# Mutating a minibinder against a Tissierella DUF2577 protein

The target is a DUF2577 domain-containing protein from Tissierella.

Target sequence: MEGISELAKMFKERESIRYMGPIVGTVLFPPPEIKIQIDKNIILDKGNLVIGASILKEYKRKIIIEGEKIKFNQSNPPTYIGTTDSVNDGGMGASSHAHKIVDININTPVRIEATKESSYIETTDTIKEGDKVILIPSQDEQIYFLIDWAVRL

Starting binder, the first template: SSEEREYARRVVRTAQRIVDELREQPSRENAQEAKRLLDLIFLQNPGLRNDDELIRHYVQIQRFAEQ

Modelled complex:
């Protein structure tokens, strides 16, 4: 189409003259349809967007938790049950048993890591209608990077 | 400025041409591309967002892109 070619030419004529910097958009539709409003009548969609992976649901990232103190805080903690190795107590018929754990405080340096490749945190939500998001234009402004939620305090 | 007004007139005329071409030969793919390019031009040139004639053409192009 001749009109499309002319429009592309007009965009290119000004590409290097203007850099808009970061902008804030409003989510109209969440992923996967994804539509972001940046102005009253201007809506970006998949054709213009690259989305930071951590914004999406089910993004997984391997972690290791290290600290000198780990405290578990739960408003209605379940009864915790642990089993120790069996021991001989000097009598026959001794068997494995369990104890309720009512409180756990780890006051020494501790490292929590999974020993297998399946250890990760996983995101369980994504951007939703009405959310504000930060967009960074590419240098040629043909692509916008959606990098995070935007929050005004 | 006269340079910004001339650029605006070119964009409006080009958008109208695109609408006329889409009416004569409908194409969802071409309408989607035209919409994409207009979105980029609006971002480059914020003042164009206030041109009522341009917005009317933009909305028409968007309707073709959604069919």
């Amino acid at each position: 189409m001749e009109g499309i070619s002319e429009l592309a030419k007009m965009f290119k004529e000004r590409e290097s003259i203007r850099y808009m910097g970061p902008i804030v958009g409003t989510v109209l539709f969440p992923p996967p349809e994804i539509k972001i409003q940046i102005d009253k009548n201007i809506i970006l969609d998949k054709g213009n967007l690259v989305i930071g992976a951590s914004i999406l649901k089910e993004y997984k990232r391997k972690i290791i938790i290290e600290g000198e103190k780990i405290k578990f805080n739960q408003s209605n903690p379940p009864t915790y049950i642990g089993t120790t190795d069996s021991v001989n107590d000097g009598g026959m018929g001794a068997s494995s048993h369990a104890h309720k754990i009512v409180d756990i405080n780890i006051n020494t340096p501790v490292r929590i890591e999974a020993t297998k490749e399946s250890s990760y945190i996983e995101t369980t939500d994504t951007i939703k209608e009405g959310d504000k998001v930060i967009l960074i234009p590419s240098q040629d402004e043909q692509i916008y990077f959606l990098i995070d939620w935007a929050v005004r305090l | 400025s006269s340079e910004e007004r001339e650029y605006a007139r070119r964009v409006v005329r080009t958008a109208q041409r695109i609408v006329d071409e889409l009416r004569e030969q409908p194409s969802r793919e071409n309408a989607q591309e035209a919409k994409r390019l207009l979105d980029l031009i609006f971002l480059q040139n914020p003042g164009l967002r206030n041109d009522d004639e341009l917005i009317r053409h933009y909305v028409q192009i968007q309707r073709f892109a959604e069919q």

All structures and binding effects described here are computed, not measured.

## 1. Tyr7→Asp

Problem: Is Tyr7→Asp, in the binder's first helix, likely to strengthen binding?

Solution: No, it probably weakens it. In the template, Tyr7 lies against target Met10 and Arg14 and hydrogen-bonds to the Met10 backbone. The mutant cannot be placed reliably on the target, perhaps because a short, charged aspartate cannot replace the ring's broad surface.

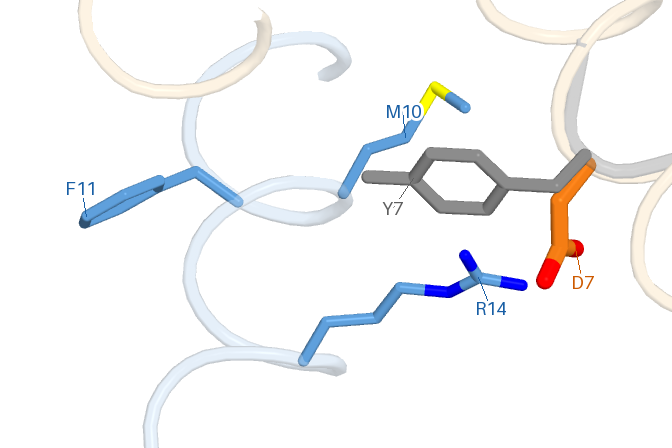
Tyr7→Asp overlaid on the template's pose near target Met10, Phe11 and Arg14, with the old side chain gray, the new one orange and target residues blue. Only one of the repeated predictions is pictured each time, with dashes for its possible hydrogen bonds; the text counts only contacts that most of the models share.

## 2. Gln25→Ala

Problem: Is predicted binding lost with Gln25→Ala, in a binder loop?

Solution: No, it's preserved. Neither residue keeps a contact with the target, which may explain the tolerance. With no gain, the template stays unchanged.

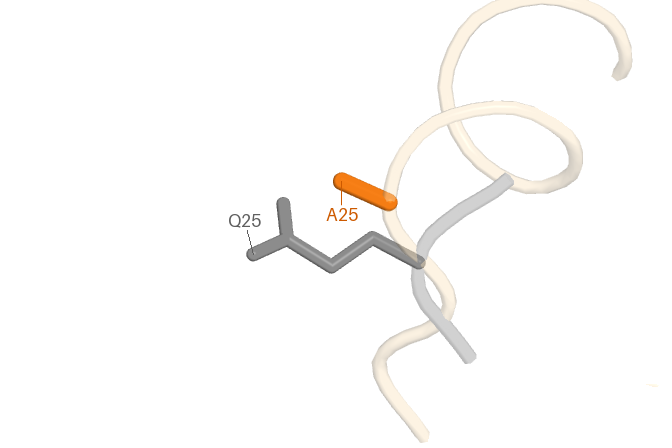
Gln25→Ala, with no target residue near enough to draw.

## 3. Arg49→Tyr

Problem: I only have budget for mutants predicted to improve binding. Does Arg49→Tyr, in the binder's third helix, qualify?

Solution: It doesn't; predicted binding is flat. Tyrosine gives up arginine's salt bridge with target Asp39 and its contact with target Ile42. Binder Gln44 also loses a hydrogen bond to the target Phe11 backbone. The contacts don't explain why this costs so little.

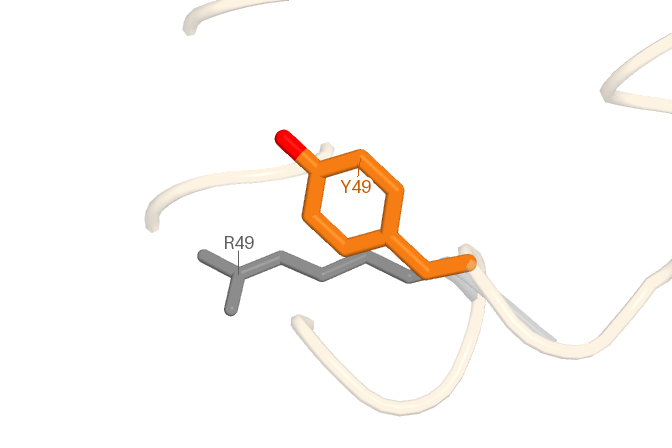
Arg49→Tyr, with the template overlaid on the mutant's pose.

## 4. Ile55→Met

Problem: Is Ile55→Met, in the binder's fourth helix, likely to strengthen binding?

Solution: No, it is probably neutral. Isoleucine rests against target Asn41, while the more flexible methionine finds no lasting partner, suggesting that this contact contributes little.

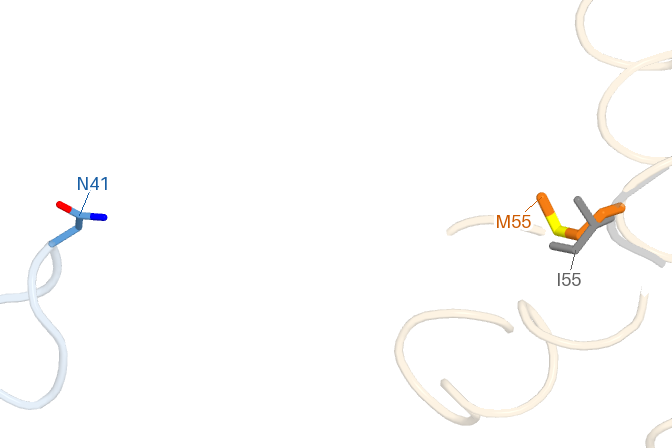
Ile55→Met beside target Asn41.

## 5. Ile55→Tyr

Problem: Is binding expected to be lost with Ile55→Tyr?

Solution: No, it's expected to hold. The contact with target Asn41 disappears again, and the position appears to tolerate a large, uncharged ring without making use of it.

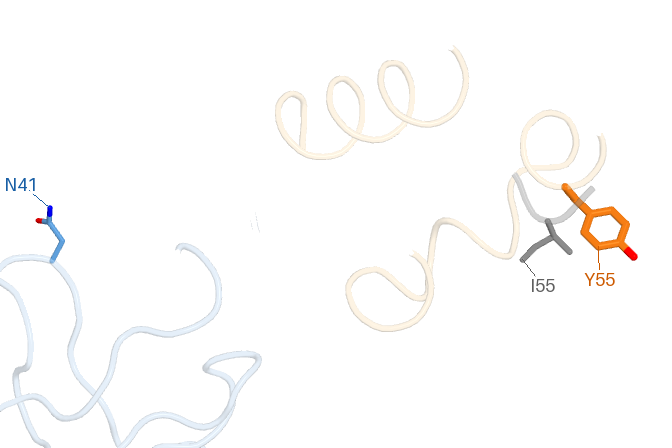
Ile55→Tyr beside target Asn41.

## 6. Leu43→Tyr

Problem: My budget covers only predicted gains. Does Leu43→Tyr, in the binder's second helix, qualify?

Solution: It doesn't; computed binding is level. Leucine nestles against target Ile38 and Tyr144, whereas the bulkier tyrosine only grazes target Arg18. Why the lost hydrophobic packing carries no clear penalty is not evident.

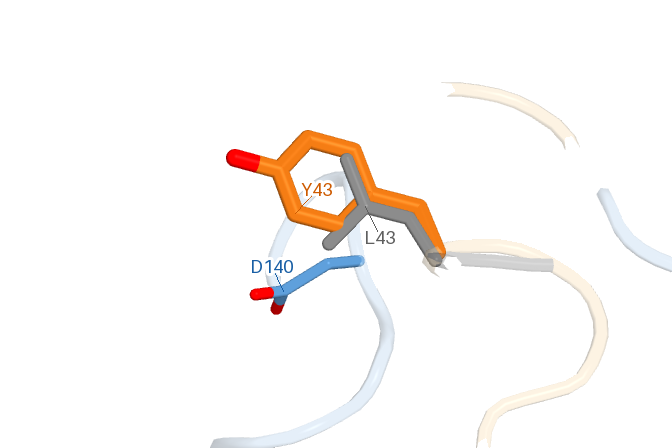
Leu43→Tyr near target Asp140, with the template overlaid on the mutant's pose.

## 7. Arg10→Trp

Problem: Is Arg10→Trp, in the binder's first helix, likely to tighten binding?

Solution: No, it probably loosens it. Arginine forms salt bridges with target Glu6 and Glu13 and lies along target Met10. The mutant has no dependable bound arrangement, plausibly because tryptophan offers those glutamates no positive charge.

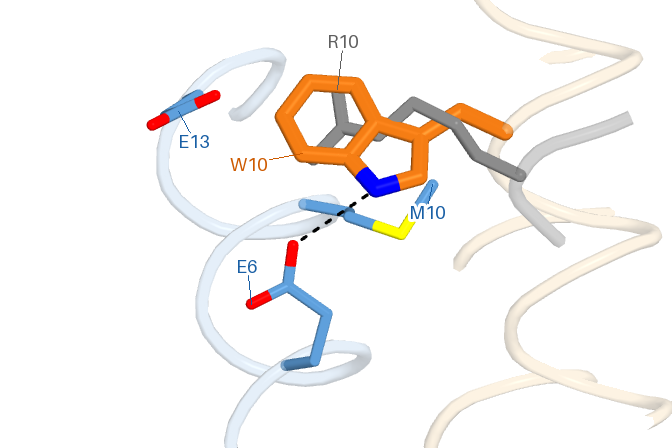
Arg10→Trp with target Glu6, Met10 and Glu13.

## 8. Leu40→Ile

Problem: Is predicted binding lost with Leu40→Ile, in the binder's second helix?

Solution: Yes, it is predicted to decline. Leucine fits against target Phe11 and Gln142, while the mutant's placement is uncertain. Both side chains are hydrophobic and equal in size, so isoleucine's branching next to the backbone may be what fits poorly.

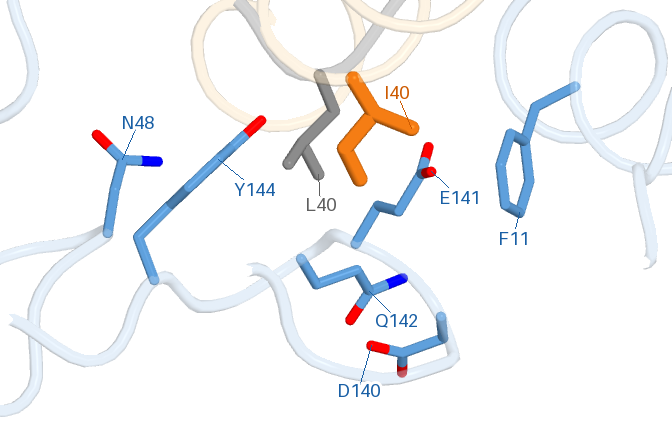
Leu40→Ile among target residues including Phe11, Gln142 and Tyr144.

## 9. Arg49→Gly

Problem: I can only fund mutants expected to bind better. Does Arg49→Gly qualify?

Solution: It doesn't; expected binding is flat. Removing the side chain ends its contacts with target Asp39 and Ile42, while binder Leu37 picks up target Ile4. As with tyrosine, the salt bridge seems dispensable.

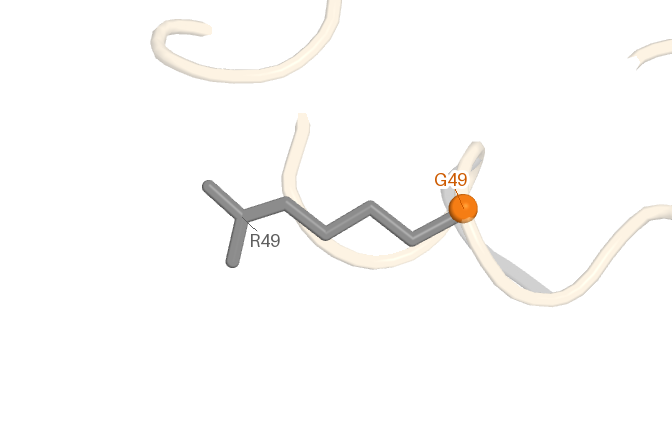
Arg49→Gly, with the template overlaid on the mutant's pose.

## 10. Glu4→Asn

Problem: Is Glu4→Asn, early in the binder's first helix, likely to strengthen binding?

Solution: No, it probably makes little difference. A salt bridge with target Arg14 becomes a hydrogen bond, and binder Arg17 gains contact with target Gly3. A neutral polar partner may be enough for this target arginine.

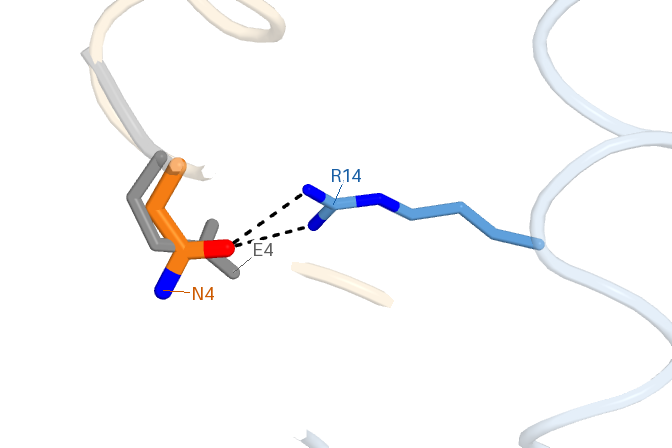
Glu4→Asn near target Arg14, with the template overlaid on the mutant's pose.

## 11. Arg36→His

Problem: Is modelled binding lost with Arg36→His, in the binder's second helix?

Solution: No, it's preserved. Arginine only brushes target Gly47, Asn48 and Gln142, and the shorter histidine holds no contact. In this template there seems to be little to lose.

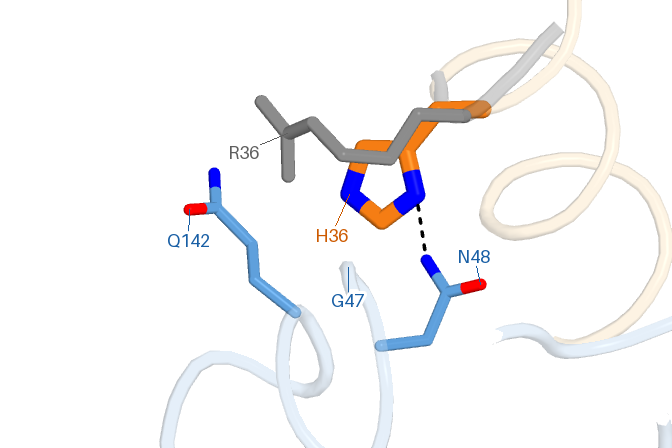
Arg36→His with target Gly47, Asn48 and Gln142.

## 12. Thr14→Asn

Problem: Only predicted improvements fit my budget. Does Thr14→Asn, in the binder's first helix, qualify?

Solution: It doesn't; predicted binding is about the same. Asparagine keeps threonine's contacts with target Glu6 and Leu7 but not Gly3. Binder Arg10 loses its salt bridge with target Glu6, while binder Arg17, Leu37 and Gln44 gain packing against target Gly3, Ile4 and Arg18, respectively. These shifts may cancel out.

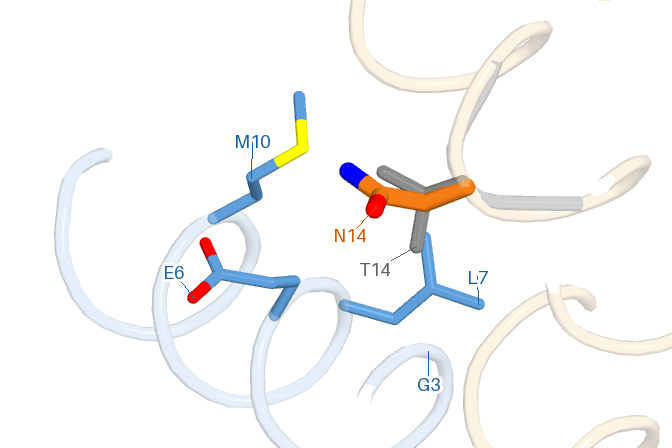
Thr14→Asn near target Gly3, Glu6, Leu7 and Met10, with the template overlaid on the mutant's pose.

## 13. Asp39→Asn

Problem: Is Asp39→Asn, in the binder's second helix, likely to strengthen binding?

Solution: Yes, likely by a large margin. Aspartate simply rests against target Ile42. Asparagine instead hydrogen-bonds to target Asn48 and the target Ile43 backbone, and sits against target Leu44 and Asn48. Its amide can donate hydrogen bonds, which a carboxylate cannot, and shedding the charge probably makes burial easier.

Nearby, binder Arg36 now meets target Gly47 and bonds through its backbone to target Asn48. Binder Leu37 also gains a contact with target Ile4 as binder Ile18 loses one. This mutant becomes the template.

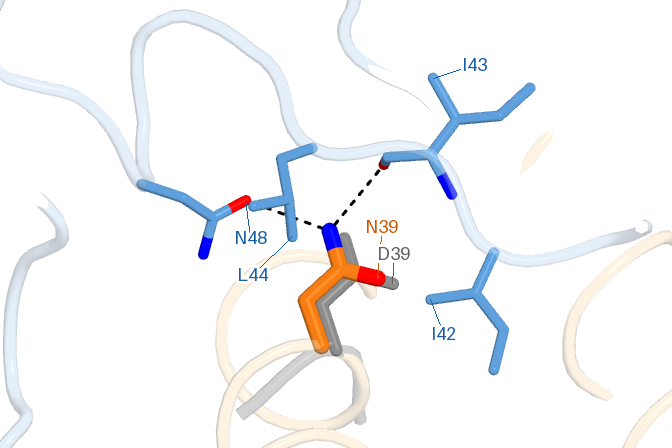
Asp39→Asn with target Ile42, Ile43, Leu44 and Asn48.

## 14. Leu43→Ile

Problem: Is predicted binding lost with Leu43→Ile in the new template?

Solution: No, it's gained. Isoleucine keeps leucine's contacts with target Ile38, Leu44 and Tyr144 and adds target Met20 and Ile23. Its shape seems to suit this hydrophobic patch, which tyrosine did not engage. The same swap fared worse at binder position 40, so the preferred branching appears to depend on the site. Ile43 joins Asn39 in the template.

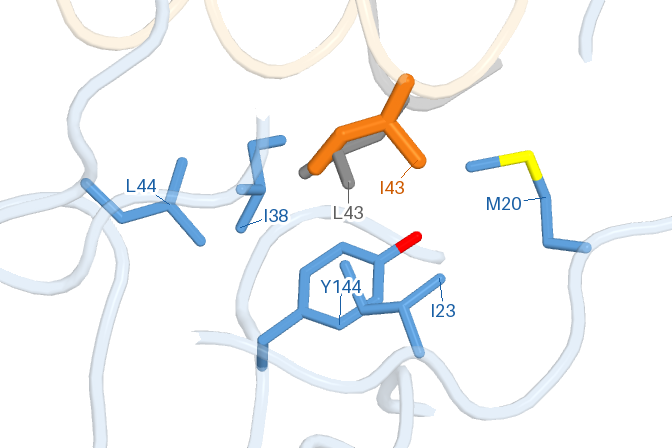
Leu43→Ile with target Met20, Ile23, Ile38, Leu44 and Tyr144.

## 15. Ile18→Val

Problem: I can only afford expected gains. Does Ile18→Val, in the binder's first helix, qualify?

Solution: It doesn't; computed binding is flat. The smaller valine still touches target Gly3 but no longer reaches target Met1 or Leu7, so that extra reach appears unimportant. The template keeps Ile18.

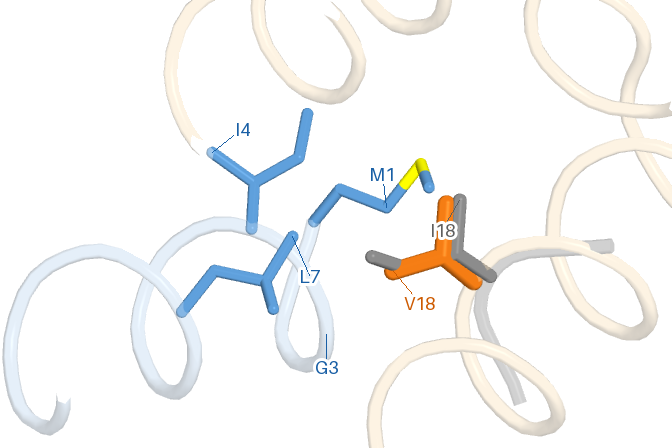
Ile18→Val with target Met1, Gly3, Ile4 and Leu7.

## 16. Arg49→Ala

Problem: Is Arg49→Ala likely to strengthen binding?

Solution: Yes, likely. Alanine drops the salt bridge with target Asp39 but stays against target Ile42, which neither tyrosine nor glycine did. Binder Leu40 gains target Met20, while binder Ile43 loses target Leu44. A small, helix-favoring side chain may help the surfaces settle together, though the other two were tried on an earlier template. Ala49 is carried forward.

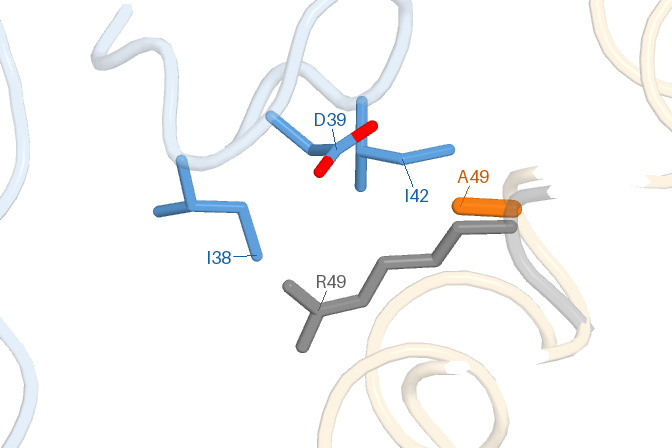
Arg49→Ala with target Ile38, Asp39 and Ile42.

## 17. Phe42→Leu

Problem: Is modelled binding lost with Phe42→Leu, in the binder's second helix?

Solution: Yes, it is predicted to fall steeply. Both residues touch target Ile42, but their neighbors' contacts change. Binder Leu40 loses target Met20, binder Ile43 trades target Ile23 for Leu44, and binder Gln44 loses its hydrogen bond to the target Phe11 backbone. A new backbone hydrogen bond from binder Ala49 to target Asn41 apparently cannot compensate. The ring may help seat the whole helix.

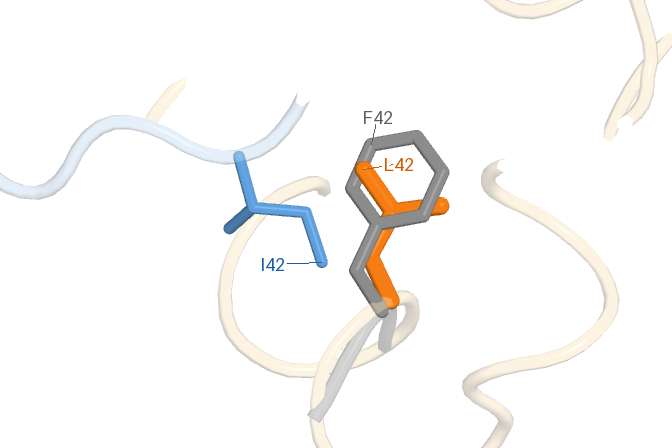
Phe42→Leu beside target Ile42.

## 18. Ile55→Glu

Problem: My budget is reserved for predicted improvements. Does Ile55→Glu qualify?

Solution: It doesn't; predicted binding drops sharply. Glutamate only skims target Asn41, where isoleucine made firm contact. Binder Lys35 loses its hydrogen bond to the target Ile43 backbone, and binder Asn39 its packing against target Asn48. Binder Leu40 trades target Met20 for Tyr144, and the binder Ala49 backbone bonds to target Asn41. Since methionine and tyrosine were tolerated on the starting template, the negative charge is a likelier cause than the weakened Asn41 contact.

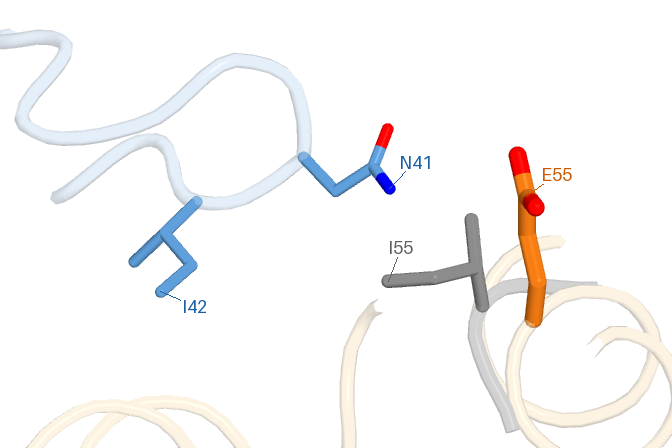
Ile55→Glu with target Asn41 and Ile42.

## 19. Glu3→Asn

Problem: Is Glu3→Asn, at the start of the binder's first helix, likely to strengthen binding?

Solution: No, it is probably neutral. A glancing contact with target Arg14 becomes a hydrogen bond, which may add little if water competes for it. The template keeps Glu3.

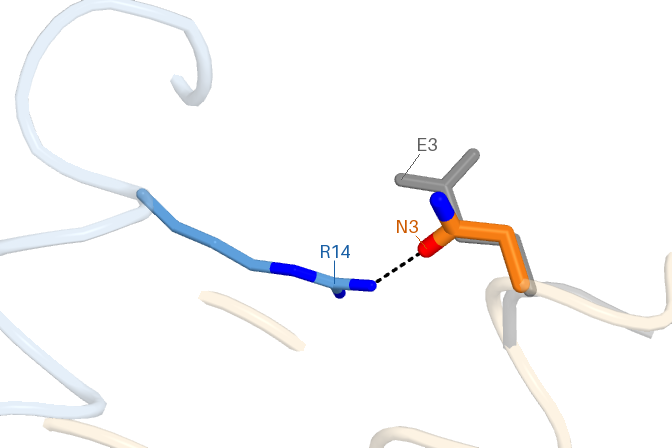
Glu3→Asn beside target Arg14.

## The resulting design

The best design combines Asp39→Asn, Leu43→Ile and Arg49→Ala. It is predicted to bind far better than the start, with a confidently modelled interface.

Final sequence: SSEEREYARRVVRTAQRIVDELREQPSRENAQEAKRLLNLIFIQNPGLANDDELIRHYVQIQRFAEQ

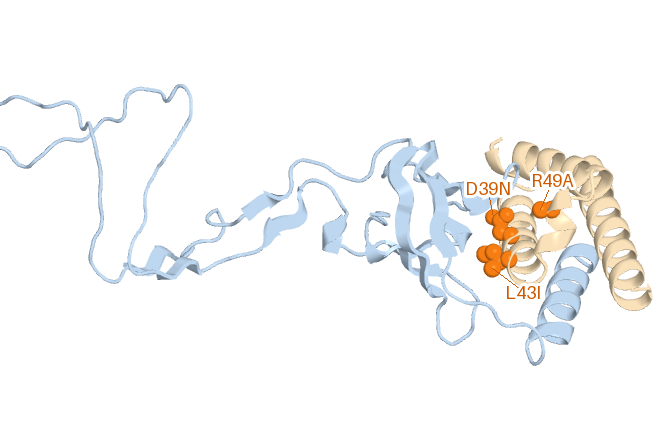
The final complex, with the target pale blue, the binder pale orange and the side chains that differ from the start as orange spheres.

## What does this target want from a binder?

The predictions favor a closely fitted second helix. Binder position 39 does better with a neutral amide that bonds to target Asn48 and the target Ile43 backbone. Position 40 prefers leucine against target Phe11, position 42 phenylalanine against target Ile42, and position 43 isoleucine against target Met20, Ile23, Ile38 and Tyr144. Beyond that helix, they favor a small alanine at binder position 49, an aromatic Tyr7 over target Met10 and Arg14, and a positive Arg10 pairing with target Glu6 and Glu13.

They argue against acidic side chains at binder positions 7, 39 and 55, tryptophan at 10, and the seemingly mild swaps Leu40→Ile and Phe42→Leu. The mutations tried at binder positions 3, 4, 14, 18, 25 and 36 leave predicted binding about the same, although Arg36 was tested only before it formed closer contacts with the target.